Nanobody substitutions against a Bradyrhizobium helix-turn-helix regulator

The target is a helix-turn-helix transcriptional regulator from Bradyrhizobium, possibly just one domain of the full protein. The site combines a helical face near its N-terminus with strands and a loop near its C-terminus. The binder is a 125-residue nanobody (VHH), and both chains are numbered sequentially, with no antibody numbering scheme. Nothing here has been tested at the bench: all structures and effects on binding are model predictions.

Target sequence: MPPPPYMVNGSQIRAARAWLKLSREDLSRDSHVAVRTITTIESGQSVSPRTLADLERALRARGIDFIFENGQPTGIRGPAE

Starting nanobody: QVQLVETGGGLVQTGGSLRLSCKASGRTSRIATTGWFRQAPGKERDFVAKIILVLDSTTYADSVKGRFTISRDNASNMVYLLMNNLKPEDTAVYYCAASEYAYFTRNEPSLFTYWGQGTQVTVSS

Modelled complex:
């Protein structure tokens, strides 16, 4: 399994929240990332790698798979209901 | 698994319109993306349009932009392709396809797991 130096991006996070039907407040609680910071990354602005990892971990725990091709974020898959 | 059934194909004159329908059944909660492809005789399957259901995000091939519209009805598990201003080069078998993945920028047929049987659209001069 290749190491994942890849970081999730705002498009993936927004799509994952939509799939899971989570508000930004819900994700904030699960990830321990402030709501304002979630808003920042979803608008396309940079945040720290630690912050992205926290968001990714919280979303993966809910069944999200993040898809990367050649290190580029290209999509997601969520859990079946 | 998931079954897809297309309806609405037929013969239409140049400049005319058709609406194709795709009914999904089975484990439809697995579907993240539904798309339309078409295949003319002797050609490869070409991407026409897709919708990423949870985002309501639509994508179109350049050749159909402004003429075709993809839409969906959540309550009925239906996805539609409204085709306006049809041209002879739109003649093909049209396939509904579905994926469990939400790919943002890629549209290759290999990304789609489930396929319908196809419906013929013929556009006469």
């Amino acid at each position: 399994m290749p190491p994942p130096p890849y970081m999730v991006n705002g498009s993936q996070i927004r799509a994952a929240r939509a799939w899971l039907k989570l508000s930004r407040e819900d994700l904030s609680r699960d990830s321990h990332v402030a709501v304002r910071t979630i808003t920042t990354i979803e608008s396309g602005q940079s945040v720290s790698p630690r912050t992205l990892a926290d968001l990714e971990r919280a979303l993966r725990a809910r069944g999200i798979d993040f898809i990367f091709e050649n290190g580029q974020p290209t999509g997601i898959r969520g859990p079946a209901e | 698994q998931v079954q897809l059934v297309e309806t609405g194909g037929g013969l239409v004159q140049t400049g005319g319109s058709l609406r194709l329908s795709c009914k999904a059944s089975g484990r439809t909660s697995r579907i993240a993306t539904t798309g339309w492809f078409r295949q003319a005789p002797g050609k490869e399957r070409d991407f026409v349009a897709k919708i990423i259901l949870v985002l309501d995000s639509t994508t179109y091939a350049d050749s159909v932009k402004g003429r075709f519209t993809i839409s969906r009805d959540n309550a009925s598990n239906m996805v539609y392709l409204l085709m306006n201003n049809l041209k002879p080069e739109d003649t093909a078998v049209y396939y509904c396809a579905a994926s469990e993945y939400a790919y943002f920028t890629r549209n290759e047929p290999s990304l789609f797991t489930y396929w319908g049987q196809g419906t013929q659209v013929t556009v006469s001069s």

At the start, the binder's A32 (CDR1) and V54 (CDR2) rest on target W19, and its L55 (CDR2) rests on target A15. CDR3 lies along the target's strands, with backbone hydrogen bonds from binder A102 to target I76 and from binder F104 to target T74. Binder E100 and R106 form salt bridges with target R77 and E69, respectively. Substitutions are always in the binder, and each candidate is built on and compared with the current lead, initially this starting design.

Candidate 1. A32->P/F104->Y/R106->K changes CDR1 and CDR3 together. A32 touches target W19, R106 pairs with target E69, and F104 sits against target S11, Q12, A15, T74 and G75. The combination is predicted to be very harmful and is dropped. No reliable binding pose emerges. Proline could distort CDR1, or the tyrosine hydroxyl could crowd the space around the ring, but this candidate cannot separate the causes.

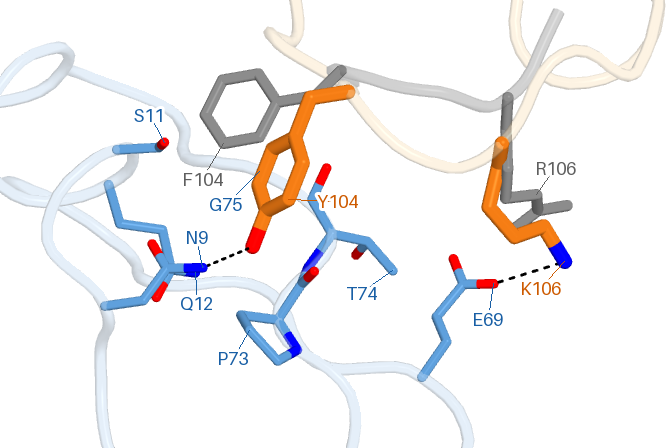
F104->Y and R106->K near target S11, Q12, E69, T74 and G75, with old side chains in gray, new ones in orange and target residues in blue. Dashes in these pictures mark polar contacts in a single prediction; some don't hold up in repeat predictions, and the text doesn't count them.

Candidate 2. L55->H/F104->H puts histidine in place of the leucine on target A15 and the phenylalanine between the target's helix and strand. This pair is predicted to be strongly harmful, so the starting design stays. The model cannot place the nanobody with confidence. Both substitutions make a hydrophobic contact more polar, which may be the trouble, though either could be responsible.

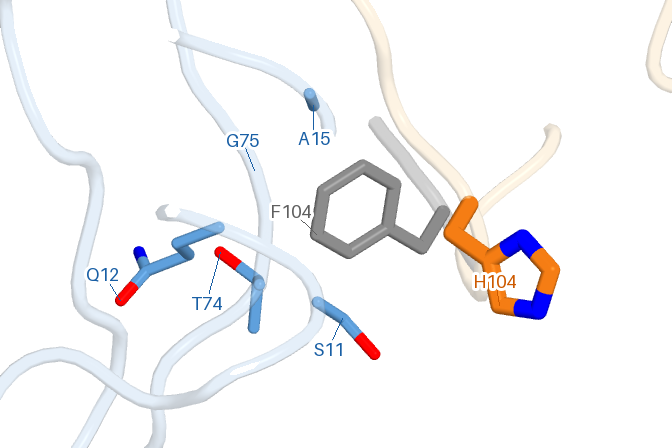
F104->H, overlaid on the earlier design's pose, with target S11, Q12, A15, T74 and G75.

Candidate 3. Y103->H replaces the CDR3 tyrosine that leans on target I67. It is predicted to be harmless, with no real gain, and is not kept. The histidine leaves I67 and only grazes target E69, T74 and G75. The tyrosine's packing therefore seems dispensable in this setting.

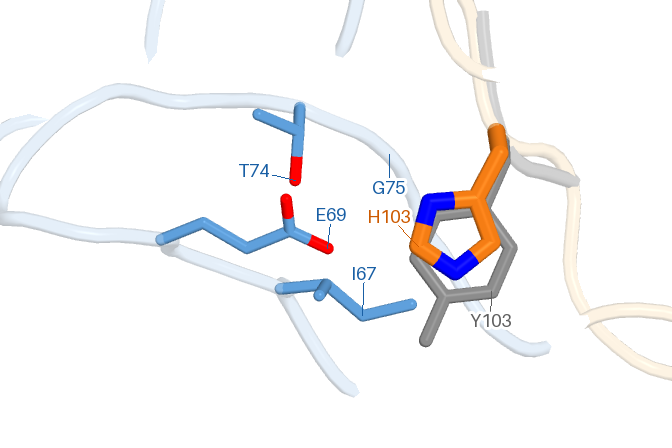
Y103->H beside target I67, E69, T74 and G75.

Candidate 4. L55->K/R106->Q alters the leucine touching target A15 and the arginine paired with target E69. Together they are predicted to be severely harmful, and neither is retained. There is no trustworthy pose to inspect. Lysine brings charge to a nonpolar contact and glutamine cannot form a salt bridge, but their separate costs are unknown.

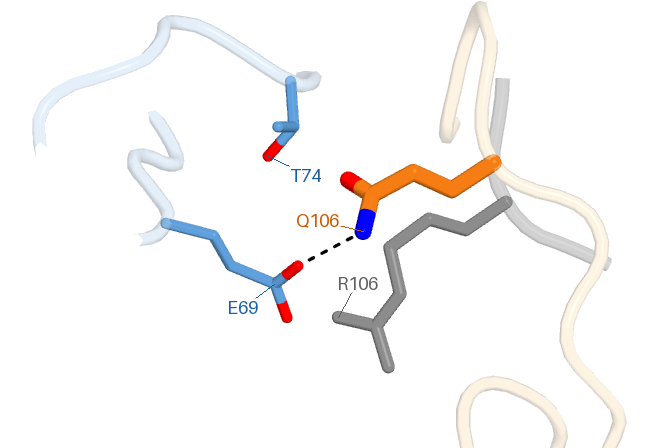
R106->Q with target E69 and T74.

Candidate 5. Y103->F/F104->G/R106->D changes the CDR3 residues that contact target I67, the patch around A15 and G75, and E69, respectively. The prediction is that this is very harmful, and the current lead stands. The complex no longer has a dependable pose. Glycine removes the ring at 104, while aspartate would put a negative charge near the target's glutamate, so there is more than one plausible cause.

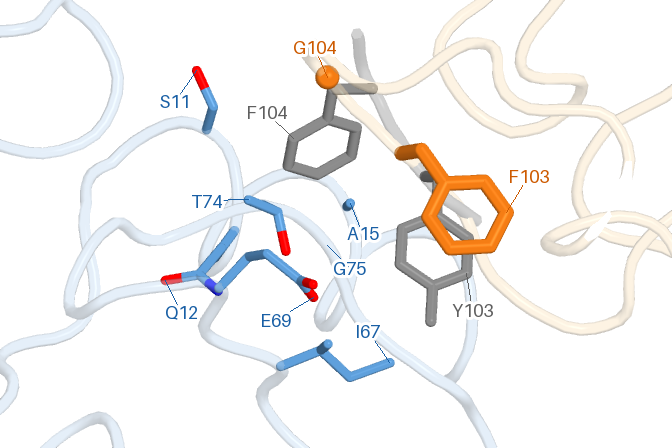
F104->G and Y103->F among target S11, Q12, A15, I67, E69, T74 and G75.

Candidate 6. A102->K lengthens a CDR3 residue whose contact is a backbone hydrogen bond to target I76. On its own, this is predicted to be highly harmful, and it is discarded. The model finds no convincing pose. Lysine can make the same backbone bond in principle, so its charged side chain may be a poor match for the nonpolar surroundings of target A15, W19 and I76.

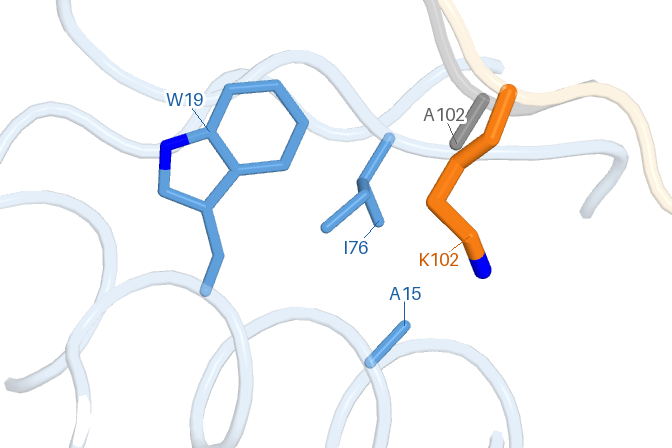
A102->K near target A15, W19 and I76.

Candidate 7. Y101->F/R106->K/E108->D makes three conservative changes in CDR3. Y101 lies against target I67 and R77 and hydrogen bonds to R77, R106 pairs with target E69, and E108 has no lasting target contact. The set is predicted to be harmless but no better, and the current lead is unchanged. F101 keeps the packing without the hydrogen bond, while neither K106 nor D108 holds a contact. Apparently that hydrogen bond and the E69 salt bridge can both be spared, which also makes R106->K a less likely culprit in candidate 1.

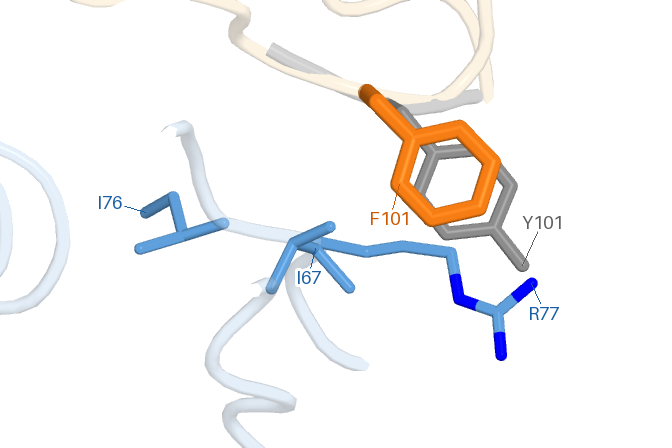
Y101->F next to target I67, I76 and R77.

Candidate 8. R30->T shortens a CDR1 residue that only brushes target A80. Binding is predicted to stay about the same, making this a harmless substitution that is not adopted. Threonine brushes A80 too, and binder V54 picks up a contact with target A18. Position 30 probably lies too close to the edge of the interface to matter much.

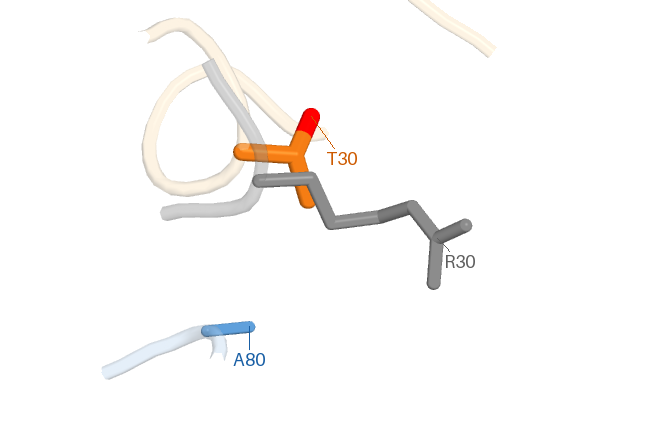
R30->T with target A80.

Candidate 9. Y103->F removes the hydroxyl from the tyrosine on target I67. This is predicted to be harmless, and with nothing gained the tyrosine stays. The phenylalanine loses I67 and makes only glancing contact with target T74. As with histidine, giving up that packing seems to cost little, so the loss in candidate 5 more likely comes from its other substitutions.

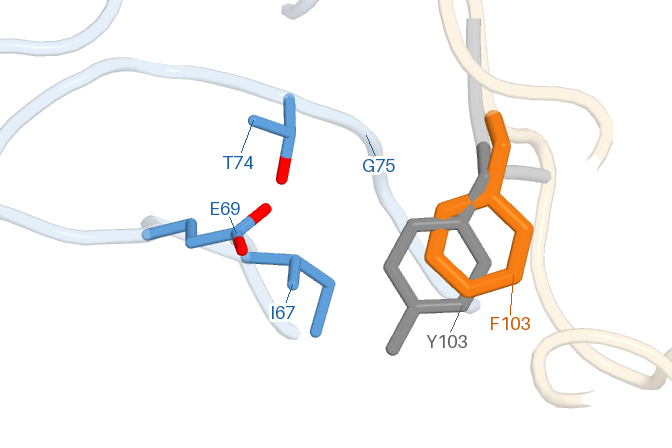
Y103->F alongside target I67, E69, T74 and G75.

Candidate 10. R106->Y trades the arginine salt-bridged to target E69 for an uncharged aromatic residue. The swap is predicted to be harmless, about level with the current lead, and is not carried forward. Tyrosine lies against target E69 and T74. Its packing may offset the lost charge pair, or, as candidate 7 suggests, that pair may contribute little.

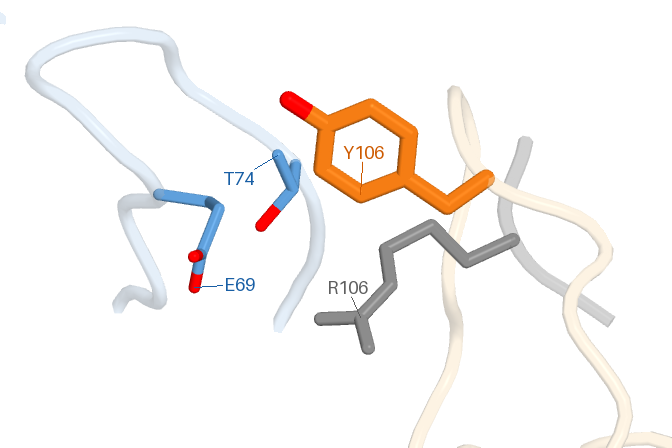
R106->Y beside target E69 and T74.

Candidate 11. F104->G strips off the ring that touches target S11, Q12, A15, T74 and G75. Alone, it is predicted to be very harmful and is rejected. No credible pose remains. The ring likely anchors CDR3 between helix and strand, and glycine may also loosen the backbone that bonds to T74. This substitution would be enough to account for candidate 5.

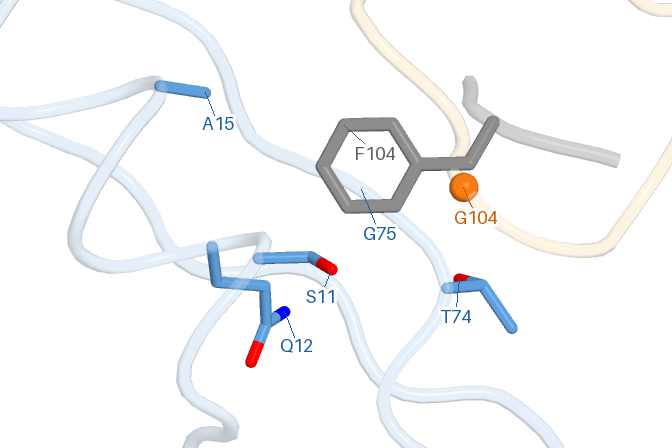
F104->G with target S11, Q12, A15, T74 and G75.

Candidate 12. Y103->N/F104->R puts polar side chains in place of the ring on target I67 and its neighbor on target A15 and G75. A strongly harmful effect is predicted, and the starting design remains the current lead. The nanobody's placement becomes uncertain. Earlier single substitutions make F104->R the likelier cause, since arginine is a poor stand-in for a nonpolar ring, but it is not tested alone.

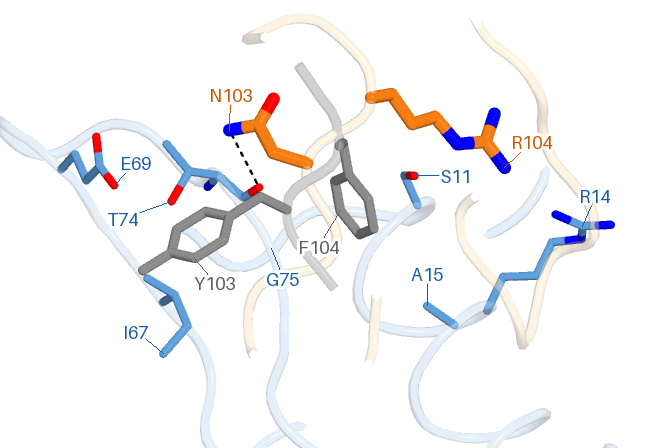
F104->R and Y103->N near target S11, R14, A15, I67, E69, T74 and G75.

Candidate 13. L53->K changes a CDR2 residue with no persistent target contact. It is predicted to be helpful, and this candidate becomes the current lead. K53 makes no steady contact either, but its neighbors shift: binder V54 gains target A15 and A18, and binder L55 moves from target A15 to R14. Binder F104 also stops packing against target T74, though their backbone bond remains. The benefit may be indirect, through the way CDR2 sits on the helix.

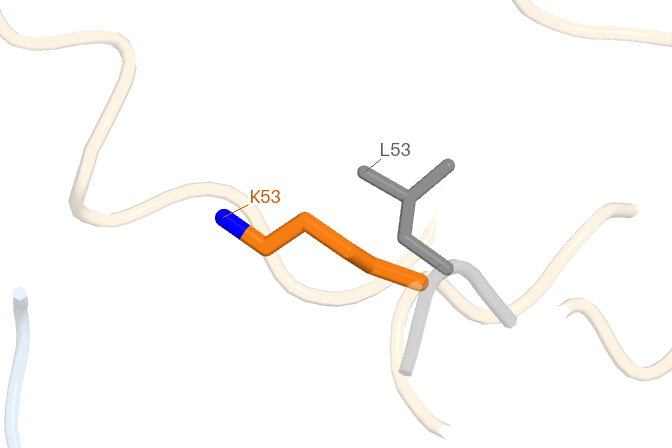
L53->K, with no target residue close enough to be drawn.

Candidate 14. F104->A leaves a methyl group where the current lead's ring meets target Q12, A15 and G75. This is predicted to be severely harmful, so phenylalanine is retained. The model again settles on no reliable pose. Alanine is less flexible than glycine yet fares similarly, which points to the missing ring as the main problem.

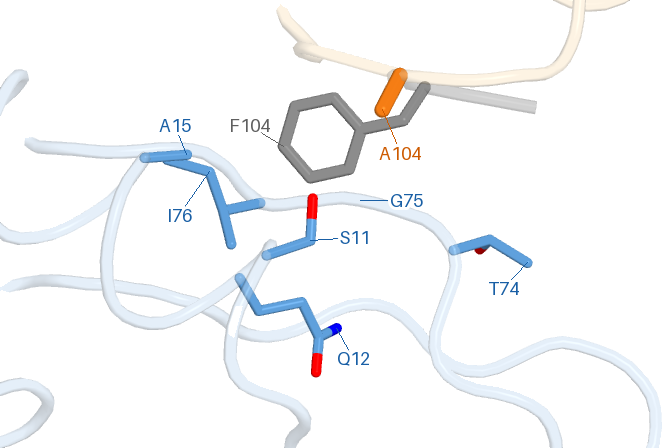
F104->A among target S11, Q12, A15, T74, G75 and I76.

Candidate 15. A102->G removes the side chain of the residue whose backbone bonds to target I76. Small as it is, the substitution is predicted to be very harmful and is set aside. No well-defined complex results. Glycine may make this stretch too flexible to pair with the target strand, and it offers no side chain to the nonpolar surface nearby.

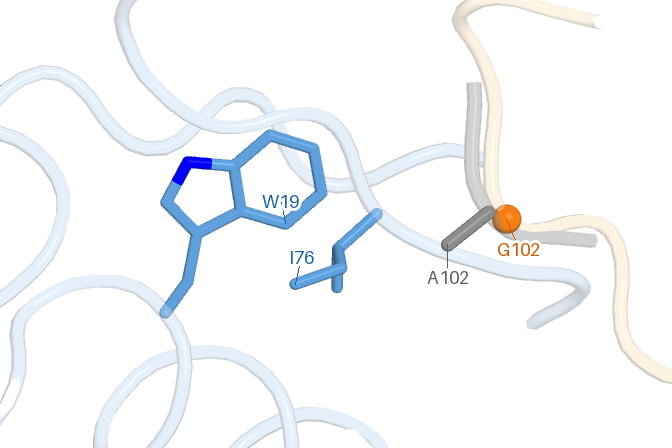
A102->G near target W19 and I76.

Candidate 16. S57->L/Y103->H combines a CDR2 position that has no steady target contact with the tyrosine now resting on target I67 and T74. The pair is predicted to be helpful and joins K53 in the current lead. L57 holds no target contact, while H103 keeps I67 and loses T74. These contacts do not explain the gain. Y103->H made little difference in candidate 3, but the background has changed, so neither substitution can take the credit.

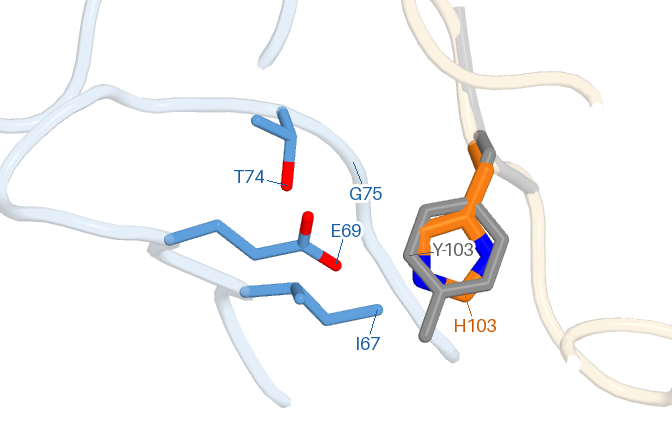
Y103->H with target I67, E69, T74 and G75.

Candidate 17. A102->W places a large aromatic group where the current lead's alanine both packs against target I76 and bonds to its backbone. In this background it is predicted to be highly harmful, and the current lead keeps alanine. The model gives no dependable pose. The surrounding loops, as they stand, may be unable to accommodate the indole ring.

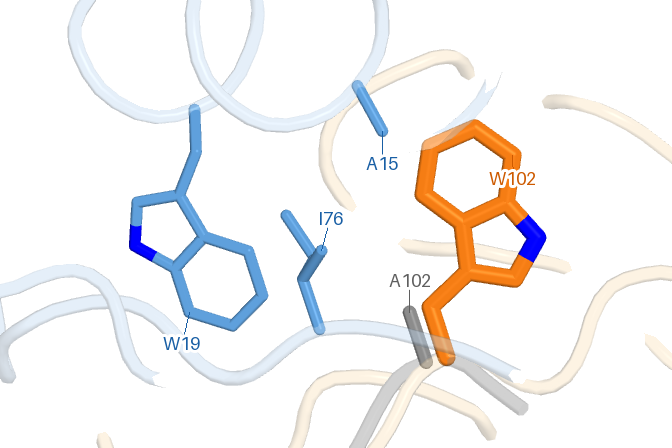
A102->W near target A15, W19 and I76.

Candidate 18. A102->S adds a hydroxyl to the same alanine against target I76. This too is predicted to be very harmful and is not kept. With no reliable pose, the reason is a guess, but serine is close to alanine in size. Together with the lysine result, that suggests polarity is unwelcome here.

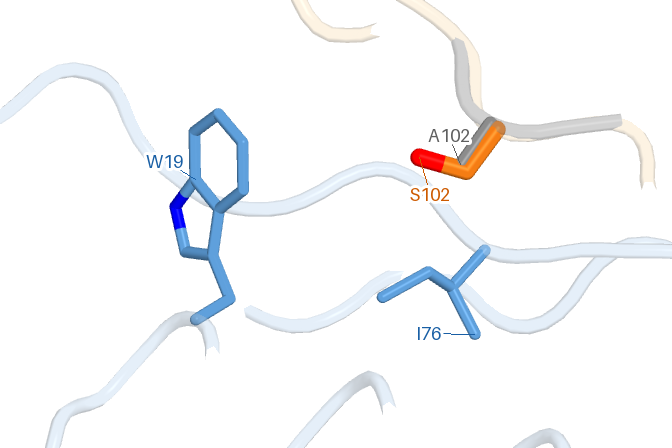
A102->S beside target W19 and I76.

Candidate 19. I52->V/A102->W/H103->Y trims a CDR2 residue with no steady target contact, enlarges the alanine on target I76, and restores tyrosine in place of the histidine on target I67. The combination is predicted to be very helpful and becomes the current lead. W102 keeps the backbone bond to I76 and packs against target A15, W19 and I76, while Y103 covers target I67 and T74. Binder F104 regains its packing on T74, V52 has no steady contact, and binder V54 and L55 let go of target A15 and R14, respectively. The indole plausibly fills a hydrophobic space between helix and strand. Since the same tryptophan is harmful in candidate 17, it appears to need V52, Y103 or both, and the gain belongs to the set.

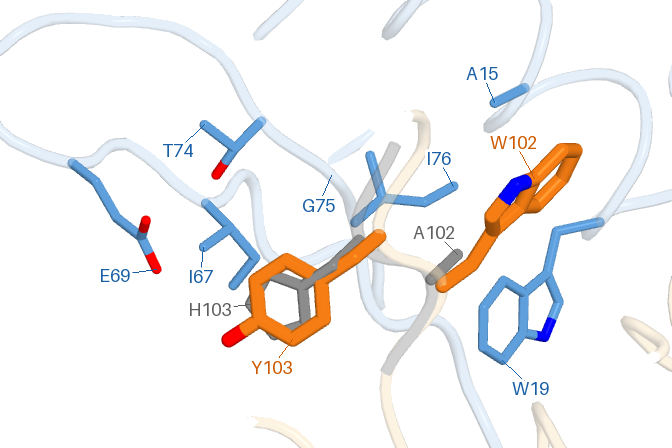
A102->W and H103->Y with target A15, W19, I67, E69, T74, G75 and I76.

Candidate 19 is the best design overall, predicted to be far better than the start and to have a confidently modelled interface. Its net substitutions are I52->V/L53->K/S57->L/A102->W, with position 103 back at its original tyrosine.

Final nanobody: QVQLVETGGGLVQTGGSLRLSCKASGRTSRIATTGWFRQAPGKERDFVAKIVKVLDLTTYADSVKGRFTISRDNASNMVYLLMNNLKPEDTAVYYCAASEYWYFTRNEPSLFTYWGQGTQVTVSS

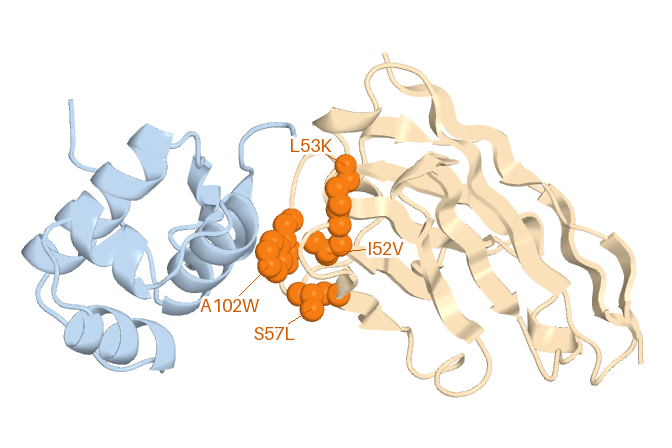
The whole final complex, with the target in pale blue, the binder in pale orange and side chains that differ from the start as orange spheres.

For this target, the predictions favor a CDR3 that pairs its backbone with target T74 and I76 and sets nonpolar side chains between that strand and the helix. Binder position 104 wants phenylalanine against target S11, Q12, A15, T74 and G75. Glycine and alanine each lose the pose, as does every combination carrying tyrosine, histidine or arginine there. Position 102 wants a nonpolar side chain: alanine is workable, and tryptophan reaching target A15 and W19 features in the best design, but is favored only alongside V52 and Y103. Avoid glycine, serine and lysine at 102.

Around that core, the favored design keeps aromatic residues at binder 101 and 103 over target I67, binder E100 paired with target R77, and nonpolar A32, V54 and L55 on the helical face at target A18 and W19. E100 and V54 are never varied, and A32 and L55 change only in harmful combinations, so their exact needs remain open. Binder positions 30 and 106 look more forgiving, and the salt bridge to target E69 appears optional. CDR2 positions that make no steady contact are also worth exploring, since every predicted improvement includes a substitution at one of them.